Engineer: The site on this protoglobin domain-containing protein from Stappiaceae is a mostly helical surface where aromatic and aliphatic side chains lie among charges of both signs. A minibinder has to cover the greasy parts without stranding the polar ones.

The target sequence is: MDFHHIQSSIAAQKIGLFEICAEDMLFARKAWRYIYPYSETALSDFYENDFVKKLTGQLPNYSKLILVGKQINYWNNIFSHGFDETYINDAIRIINVHQKLGISLSDYITSYAIMLQEFEDVLRNERANDLCLAENLSGLRKVFFVDISIVCSLYTDVKPRPL

The 64-residue starting binder is: SDYLRSFGLSDEQFEELYDDLVEIRSFLFNDEFDDMSDEELEELYEAKVKAALERRGISGYKKQ

In silico complex, binder last:
């Protein structure tokens, strides 16, 4: 079993463990469609967070505009297509960048928590009256934690740091 | 700042533009444009969004 086959198997395993069904993905997609018009502001706020700025300060050619755009594309792929081969390739590429910059897995996970809070705040502030708010939040969280869990698995299955 | 919100679009107008915006962002926010200045990229982004609005016949918006 090659490395890419193992990585795809890990994604499938995490989806099963989190009990993500088609209905969860429909609610998650609805949540993302609500977040999308506010996504530039939410992600701009994410990148202006003091903790996140310490991480991006390690980048040689920082552009918030580019990072926000690429981040929206990343999430849009997940909510549109699920955890497919494009997702795995993107996740590996992002992990390699973080490892090359010396960013710890712990700091990476902390960033996910900050971003999730920004997205949840959009739903609570702009869609408080949606009858399915709880289901939308639950779907969003499940997708986030599947992504986090896959990243954690990939981070530890690759050698700790290329030297 | 929120570039899309600056057009004054309603939620329904965002829904109509969703697929267009995905395509525009996929085109603009990739490695081919990493050398472009933020100002040039913003101008290109605004031009693409305006073209999509025109194609959809959406004319009641304001850029602020």
């Amino acid at each position: 079993m090659d490395f890419h086959h193992i990585q795809s198997s890990i994604a499938a395993q995490k989806i099963g463990l989190f009990e993500i069904c088609a209905e969860d993905m429909l609610f998650a997609r609805k949540a993302w469609r609500y977040i999308y018009p506010y996504s530039e502001t939410a992600l701009s706020d994410f990148y202006e967070n003091d903790f996140v700025k310490k991480l991006t300060g390690q980048l040689p050619n920082y552009s918030k505009l580019i990072l926000v755009g690429k981040q929206i594309n990343y999430w849009n792929n997940i909510f549109s297509h699920g955890f497919d081969e494009t997702y795995i390739n993107d996740a590996i590429r992002i992990i390699n960048v973080h490892q090359k910059l010396g960013i710890s897995l712990s700091d990476y996970i902390t960033s996910y928590a900050i971003m999730l809070q920004e997205f949840e705040d959009v739903l609570r502030n702009e869609r408080a009256n949606d009858l399915c708010l709880a289901e939308n939040l639950s779907g969003l969280r499940k997708v986030f934690f599947v992504d986090i869990s896959i990243v954690c698995s990939l981070y530890t299955d690759v050698k700790p740091r290329p030297l | 700042s929120d570039y899309l919100r600056s057009f004054g679009l309603s939620d329904e107008q965002f829904e109509e533009l969703y697929d267009d915006l995905v395509e525009i962002r996929s085109f603009l926010f990739n490695d081919e444009f990493d050398d472009m200045s933020d100002e040039e990229l913003e101008e290109l982004y605004e031009a693409k969004v305006k073209a999509a609005l025109e194609r959809r016949g959406i004319s009641g918006y304001k850029k602020q």

Analyst: All structures and outcomes here come from computation, and none reflects a measured affinity. Each step is compared with the parent sequence, the best design up to that point.

Engineer: What do R25->I and F29->M do in the binder's second helix?

Analyst: Computed binding goes down sharply. In the parent, R25 forms a salt bridge with target E40 and a hydrogen bond to Y36, while F29 covers target L65 and G69. The variant has no reliable pose, and the two mutations' effects cannot be separated.

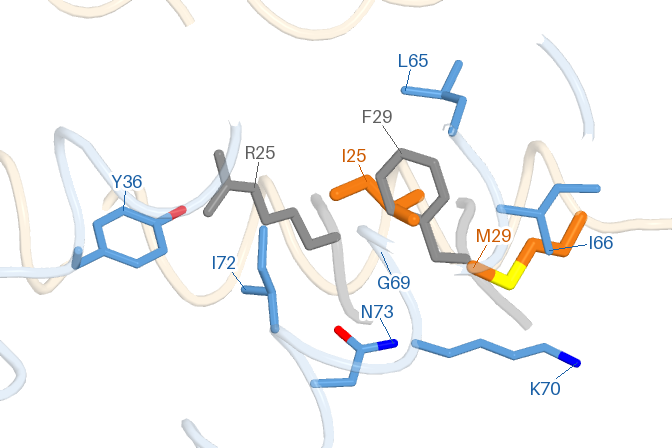
R25->I and F29->M near target Y36, L65 and G69, with old side chains gray, new ones orange and target residues blue. In every panel, a dashed line is a polar contact in that particular model; the text follows the consensus of the predictions, so the two can differ.

Engineer: And R25->Y alone?

Analyst: Predicted affinity rises, and this becomes the parent sequence. Tyrosine trades the salt bridge for a hydrogen bond to target E40 and lies against G69 and I72. Binder L4 and F14 also reach target Y36, though Y18 loses a hydrogen bond to N76. A ring with a polar tip plausibly suits this half-greasy spot.

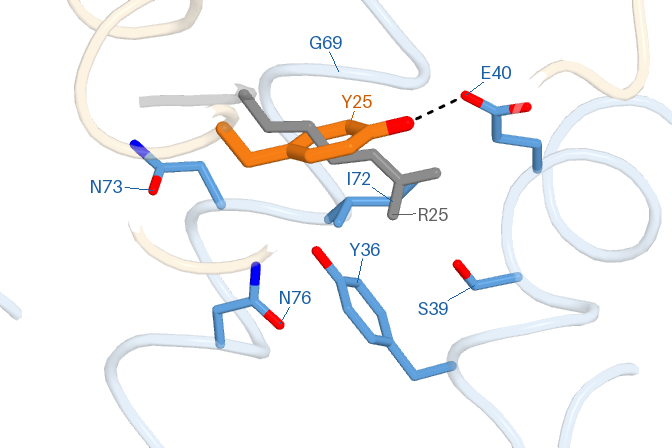
R25->Y with target Y36, E40, G69 and I72.

Engineer: What about D34->E, in the loop after that helix?

Analyst: It is predicted to be tolerated, with no real change, so the parent stays. D34 pairs with target K70, whereas the longer glutamate finds no lasting partner. Binder D38 also loses its hydrogen bond to target S63. Neither link seems essential here.

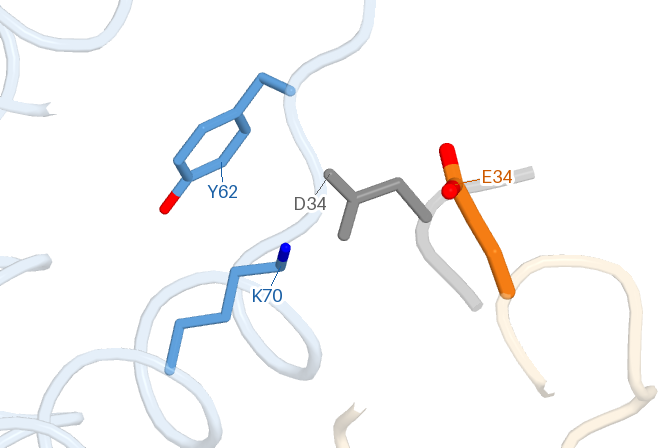
D34->E beside target Y62 and K70.

Engineer: Suppose E15->D and Y18->Q in the second helix come with D38->Y in the third.

Analyst: That ranks far worse. The parent's E15 pairs with target R33, Y18 rests against R33 and Y36, and D38 meets S63 and L65. No dependable complex is modelled, leaving the cause unassigned.

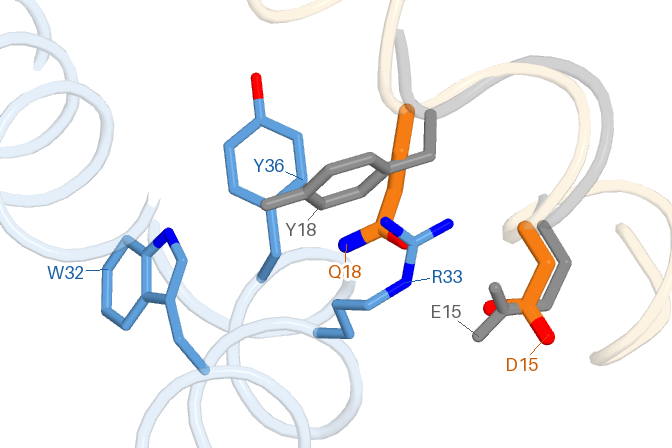
E15->D and Y18->Q overlaid on the parent's pose, near target W32, R33 and Y36.

Engineer: How does Y18->D fare by itself?

Analyst: The predicted effect is strongly negative, and the binder's placement becomes uncertain. Aspartate might seem a natural partner for target R33, but it cannot cover R33 and Y36 as the ring does. I infer that broad contact matters more here than opposite charge.

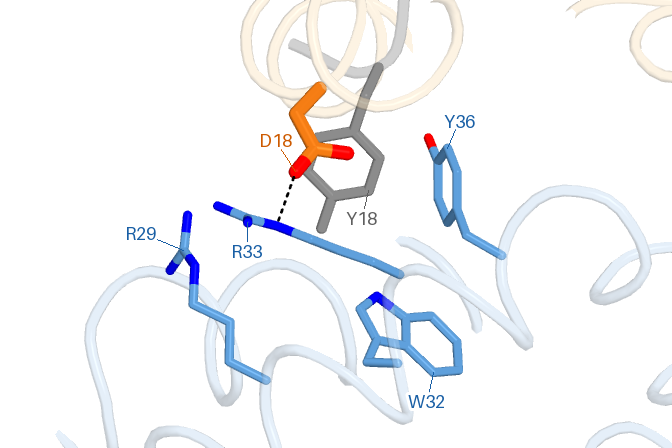
Y18->D near target W32, R33 and Y36.

Engineer: Next come D11->N, F14->N and F29->Q, all in the second helix.

Analyst: Predicted affinity falls steeply, with no trustworthy pose. The amides remove the charge that pairs with target R127, the ring over Y36 and P37, and the ring spanning L65, I66, G69 and K70. Any of these losses could contribute.

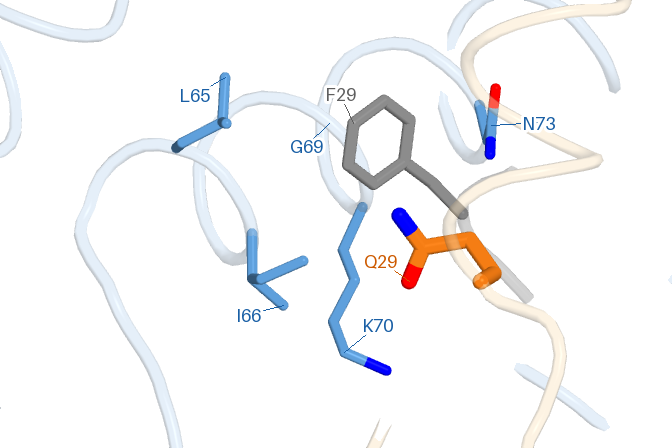
F29->Q with target L65, I66, G69 and K70.

Engineer: What happens with D38->V?

Analyst: Computed binding goes down. Valine still touches target L65, but it cannot make aspartate's hydrogen bond to S63. Binder V22 also loses contact with target Y36.

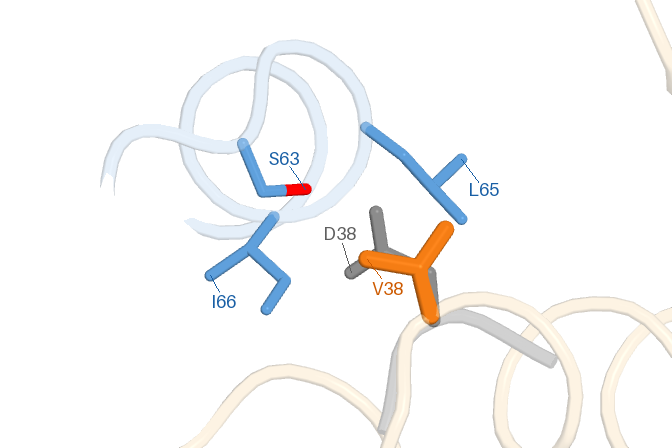
D38->V beside target S63, L65 and I66.

Engineer: And the larger D38->I?

Analyst: It also ranks worse than the parent. Again target L65 stays in contact and S63 loses its partner, while binder L4 lets go of target E40. The position probably prefers a polar group. However, D34->E loses the same S63 bond at no evident cost, so the poor helix propensity of these beta-branched residues may also matter.

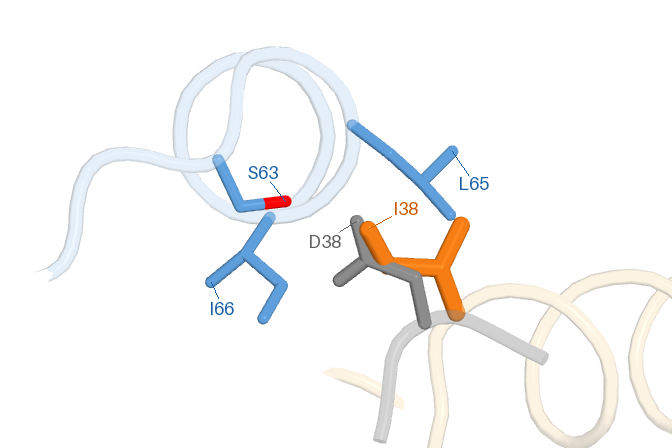
D38->I beside target S63, L65 and I66.

Engineer: Take S26->T in the second helix, N30->P just after it and L53->V in the third.

Analyst: Together they are predicted to be very damaging, and no convincing complex emerges. In the parent, S26 has a backbone hydrogen bond with target N73, N30 only grazes K70 and N73, and L53 has no regular target partner. Proline might distort the end of the helix, but that is conjecture.

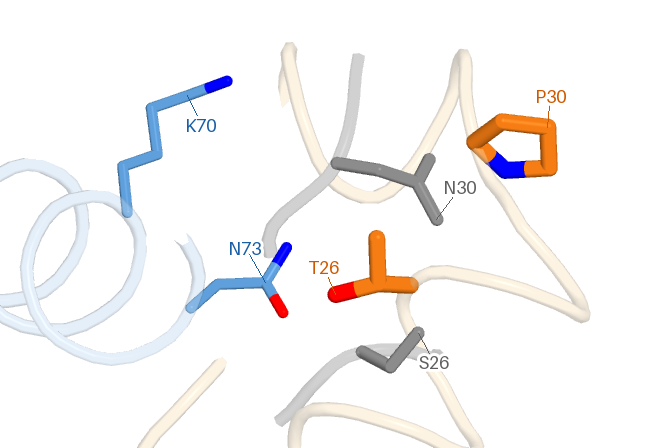
S26->T and N30->P overlaid on the parent's pose, near target K70 and N73.

Engineer: What about L4->Q in the first helix, with F29->S and D34->N?

Analyst: Computed binding drops a long way, and the pose is unresolved. L4 normally sits against target Y36, P37 and E40, F29 covers the stretch from L65 to K70, and D34 pairs with K70. Losing nonpolar cover at both patches is a plausible cause.

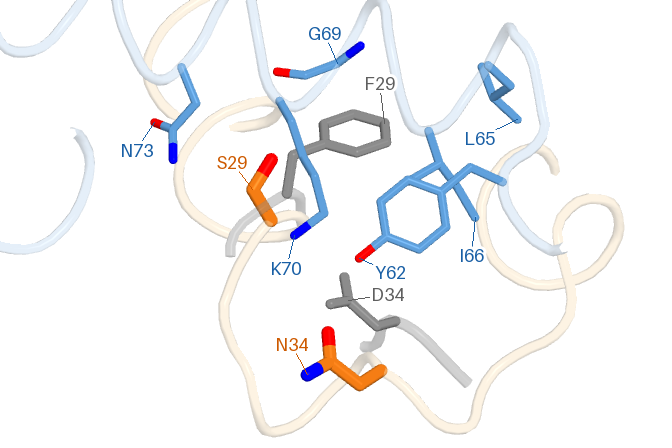
F29->S and D34->N overlaid on the parent's pose, near target L65, G69 and K70.

Engineer: Does D2->N, near the binder's N-terminus, change anything?

Analyst: The ranking is essentially unchanged, and the parent is kept. Asparagine preserves the hydrogen bond to target T41 and removes a negative charge beside E40. That apparent repulsion seems to cost little, perhaps because water screens it.

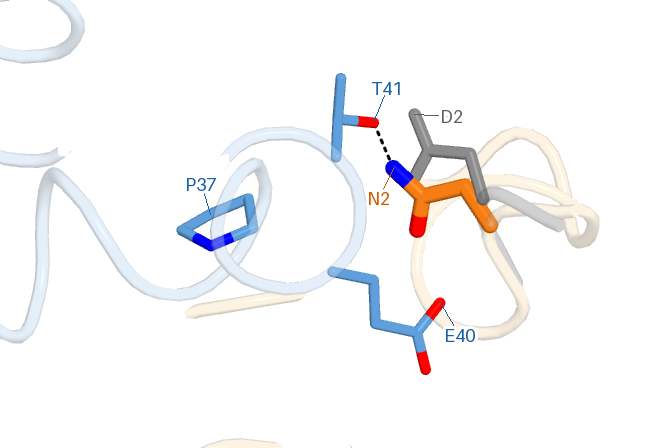
D2->N with target P37, E40 and T41.

Engineer: And D2->I together with F14->Q and V22->I?

Analyst: The predicted effect is negative. These mutations remove the side chain that hydrogen-bonds to target T41, replace the ring over Y36 and P37, and add bulk where V22 meets Y36 and N76. The modelled arrangement is too uncertain to show which matters.

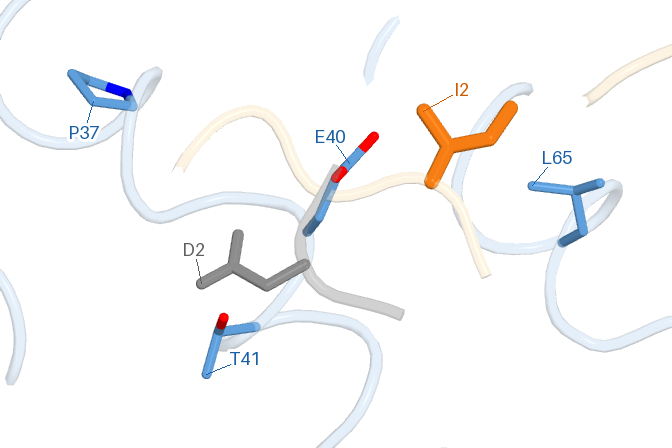
D2->I overlaid on the parent's pose, near target E40 and T41.

Engineer: How do S1->A, D2->S and F29->L compare with the parent?

Analyst: They rank much worse, with no credible docking. In the parent, S1 only brushes target E40, and D2 bonds to T41. Leucine keeps position 29 hydrophobic but lacks the flat face that lies over target G69. That ring may matter, although no step changes it alone.

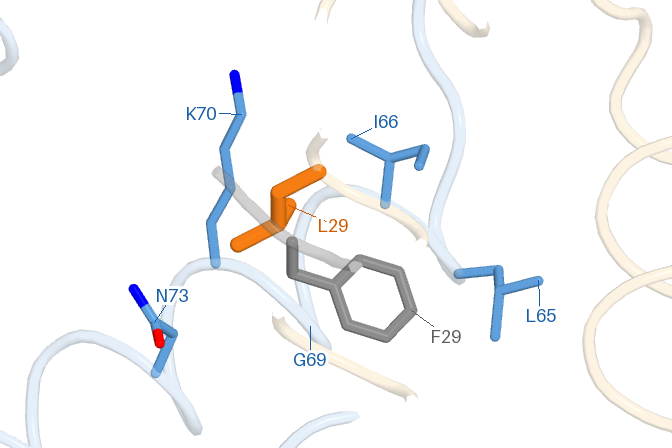
F29->L with target L65, I66, G69 and K70.

Engineer: Now Y3->K in the first helix, with Y18->D and D38->V.

Analyst: Predicted affinity falls heavily, and the binder has no settled position. The latter two mutations are each unfavorable alone, disturbing contacts around target R33 and S63. We therefore learn little about Y3, whose link to target E40 is a backbone hydrogen bond.

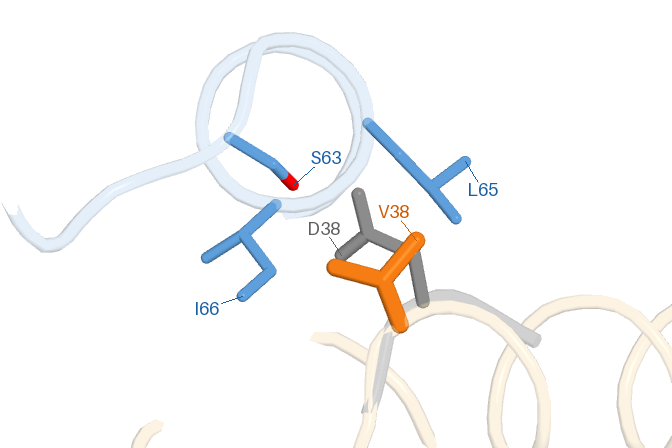
D38->V overlaid on the parent's pose, near target S63, L65 and I66.

Engineer: What of E15->D, paired with K50->E in the third helix?

Analyst: Computed binding goes up, and both mutations enter the parent sequence. The contacts do not explain it. The shorter D15 only skims target R33, where E15 makes a salt bridge, and position 50 stays clear of the target either way. Binder D2 no longer crowds target E40, but Y3 and L4 lose their backbone hydrogen bonds to it.

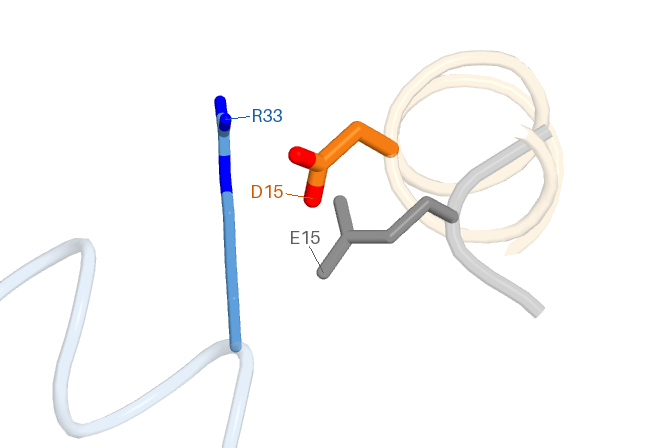
E15->D beside target R33.

Engineer: From that parent, what do S1->P, D34->Y and D38->I give?

Analyst: The combination is predicted to be severely damaging and yields no reliable pose. In this parent, S1 has a backbone hydrogen bond with target E40, D34 engages Y62 and K70, and D38 bonds to S63. All these residues lose polar character, and D38->I is already unfavorable alone.

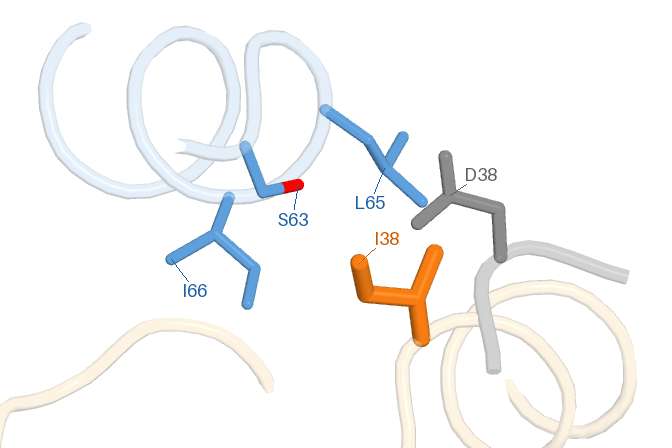
D38->I near target S63, L65 and I66.

Engineer: Consider F7->L, L21->H and E42->L, one in each of the first three helices.

Analyst: This set is predicted to be advantageous and becomes the parent sequence. The pose shifts. Whereas L21 touches target Y36, H21 lies against N76 and hydrogen-bonds to S80. L42 settles against target L65, which the glutamate hardly reaches, and binder S1 gains a backbone hydrogen bond with target T41. Position 7 has no steady contact before or after. Matching polar with polar and greasy with greasy may explain the gain, but no single mutation can claim it.

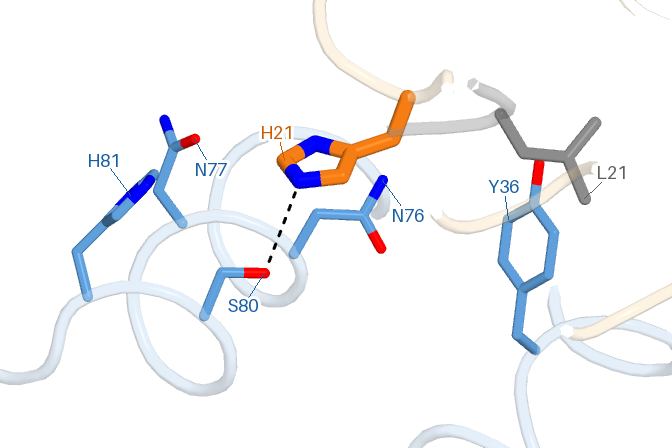
L21->H with target Y36, N76 and S80.

Engineer: What follows from L4->I with L28->F, the latter in the second helix?

Analyst: Computed binding goes down substantially. I4 keeps its hold on target E40 but loses leucine's contacts with Y36 and P37. F28 fails to stay against G69 and K70 as L28 does, and binder Y18 loses contact with target W32. Side-chain shape seems to matter beyond hydrophobicity, at one position or both.

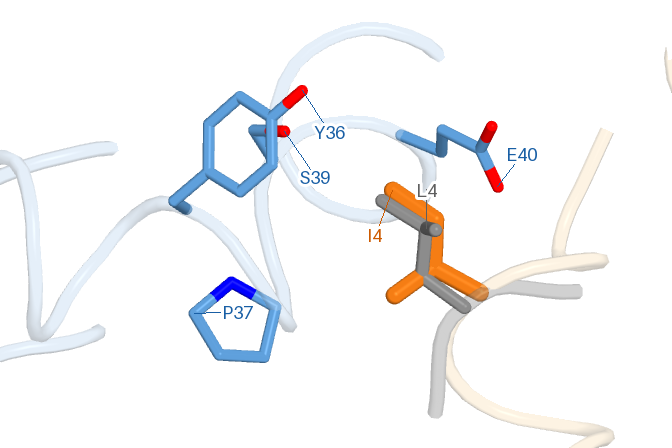
L4->I with target Y36, P37 and E40.

Engineer: And restoring two earlier residues, with H21->L and L42->E?

Analyst: That ranks worse, so the parent stands. L21 returns to target Y36, giving up N76 and the hydrogen bond to S80. E42 still touches L65, but the binder's S1 loses its bond to target T41. Since L7 remains, the earlier gain probably depends on H21, L42 or both.

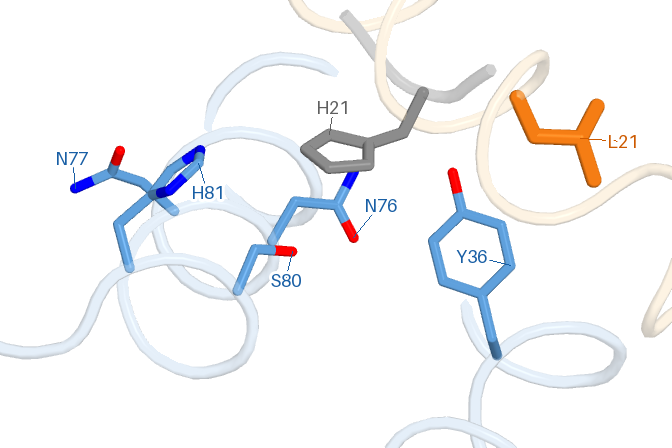
H21->L with target Y36, N76 and S80.

Engineer: Which design comes out best overall?

Analyst: The one carrying F7->L, E15->D, L21->H, R25->Y, E42->L and K50->E. It ranks far better than the start, and its predicted interface is confident.

Its sequence is: SDYLRSLGLSDEQFDELYDDHVEIYSFLFNDEFDDMSDEELLELYEAKVEAALERRGISGYKKQ

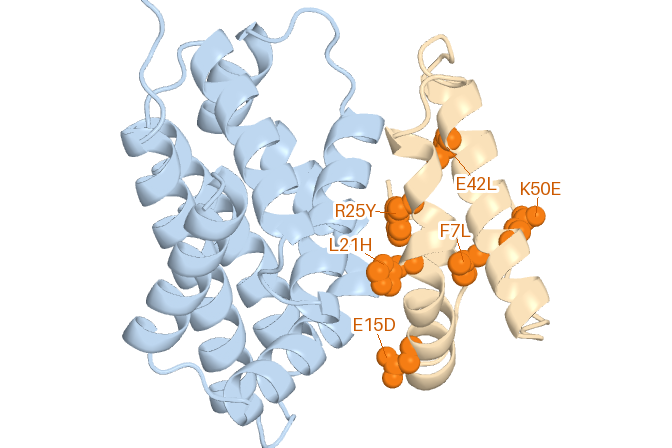
The final complex, with the target pale blue, the binder pale orange and side chains that differ from the start as orange spheres.

Engineer: So what does this target want from a binder?

Analyst: The predictions favor aromatic side chains with polar tips along the binder's second helix. In the final model, Y18 covers target W32, R33, Y36 and N76 and hydrogen-bonds to S80. Y25 bonds to target Y36 and lies against I72 and N73. Both choices are supported by single mutations.

Around them, the predictions favor leucine at binder positions 4, 28 and 42, facing target Y36 and P37, G69 and K70, and L65 respectively. They also favor phenylalanine at 14, by target P37, and at 29, by K70 and N73, with histidine at 21 reaching S80. These preferences are less certain because they come from combined mutations.

At the polar edges, the final model pairs binder D11 with target R127, D15 and D19 with R33, and D38 with S63, while Y45 and the N-terminal backbone engage E40. Positions 2 and 34 tolerate the conservative swaps tried. The predictions argue against trading the ring at 18 for a small acid, putting beta-branched hydrophobes at 38, or stripping several nonpolar contacts at once.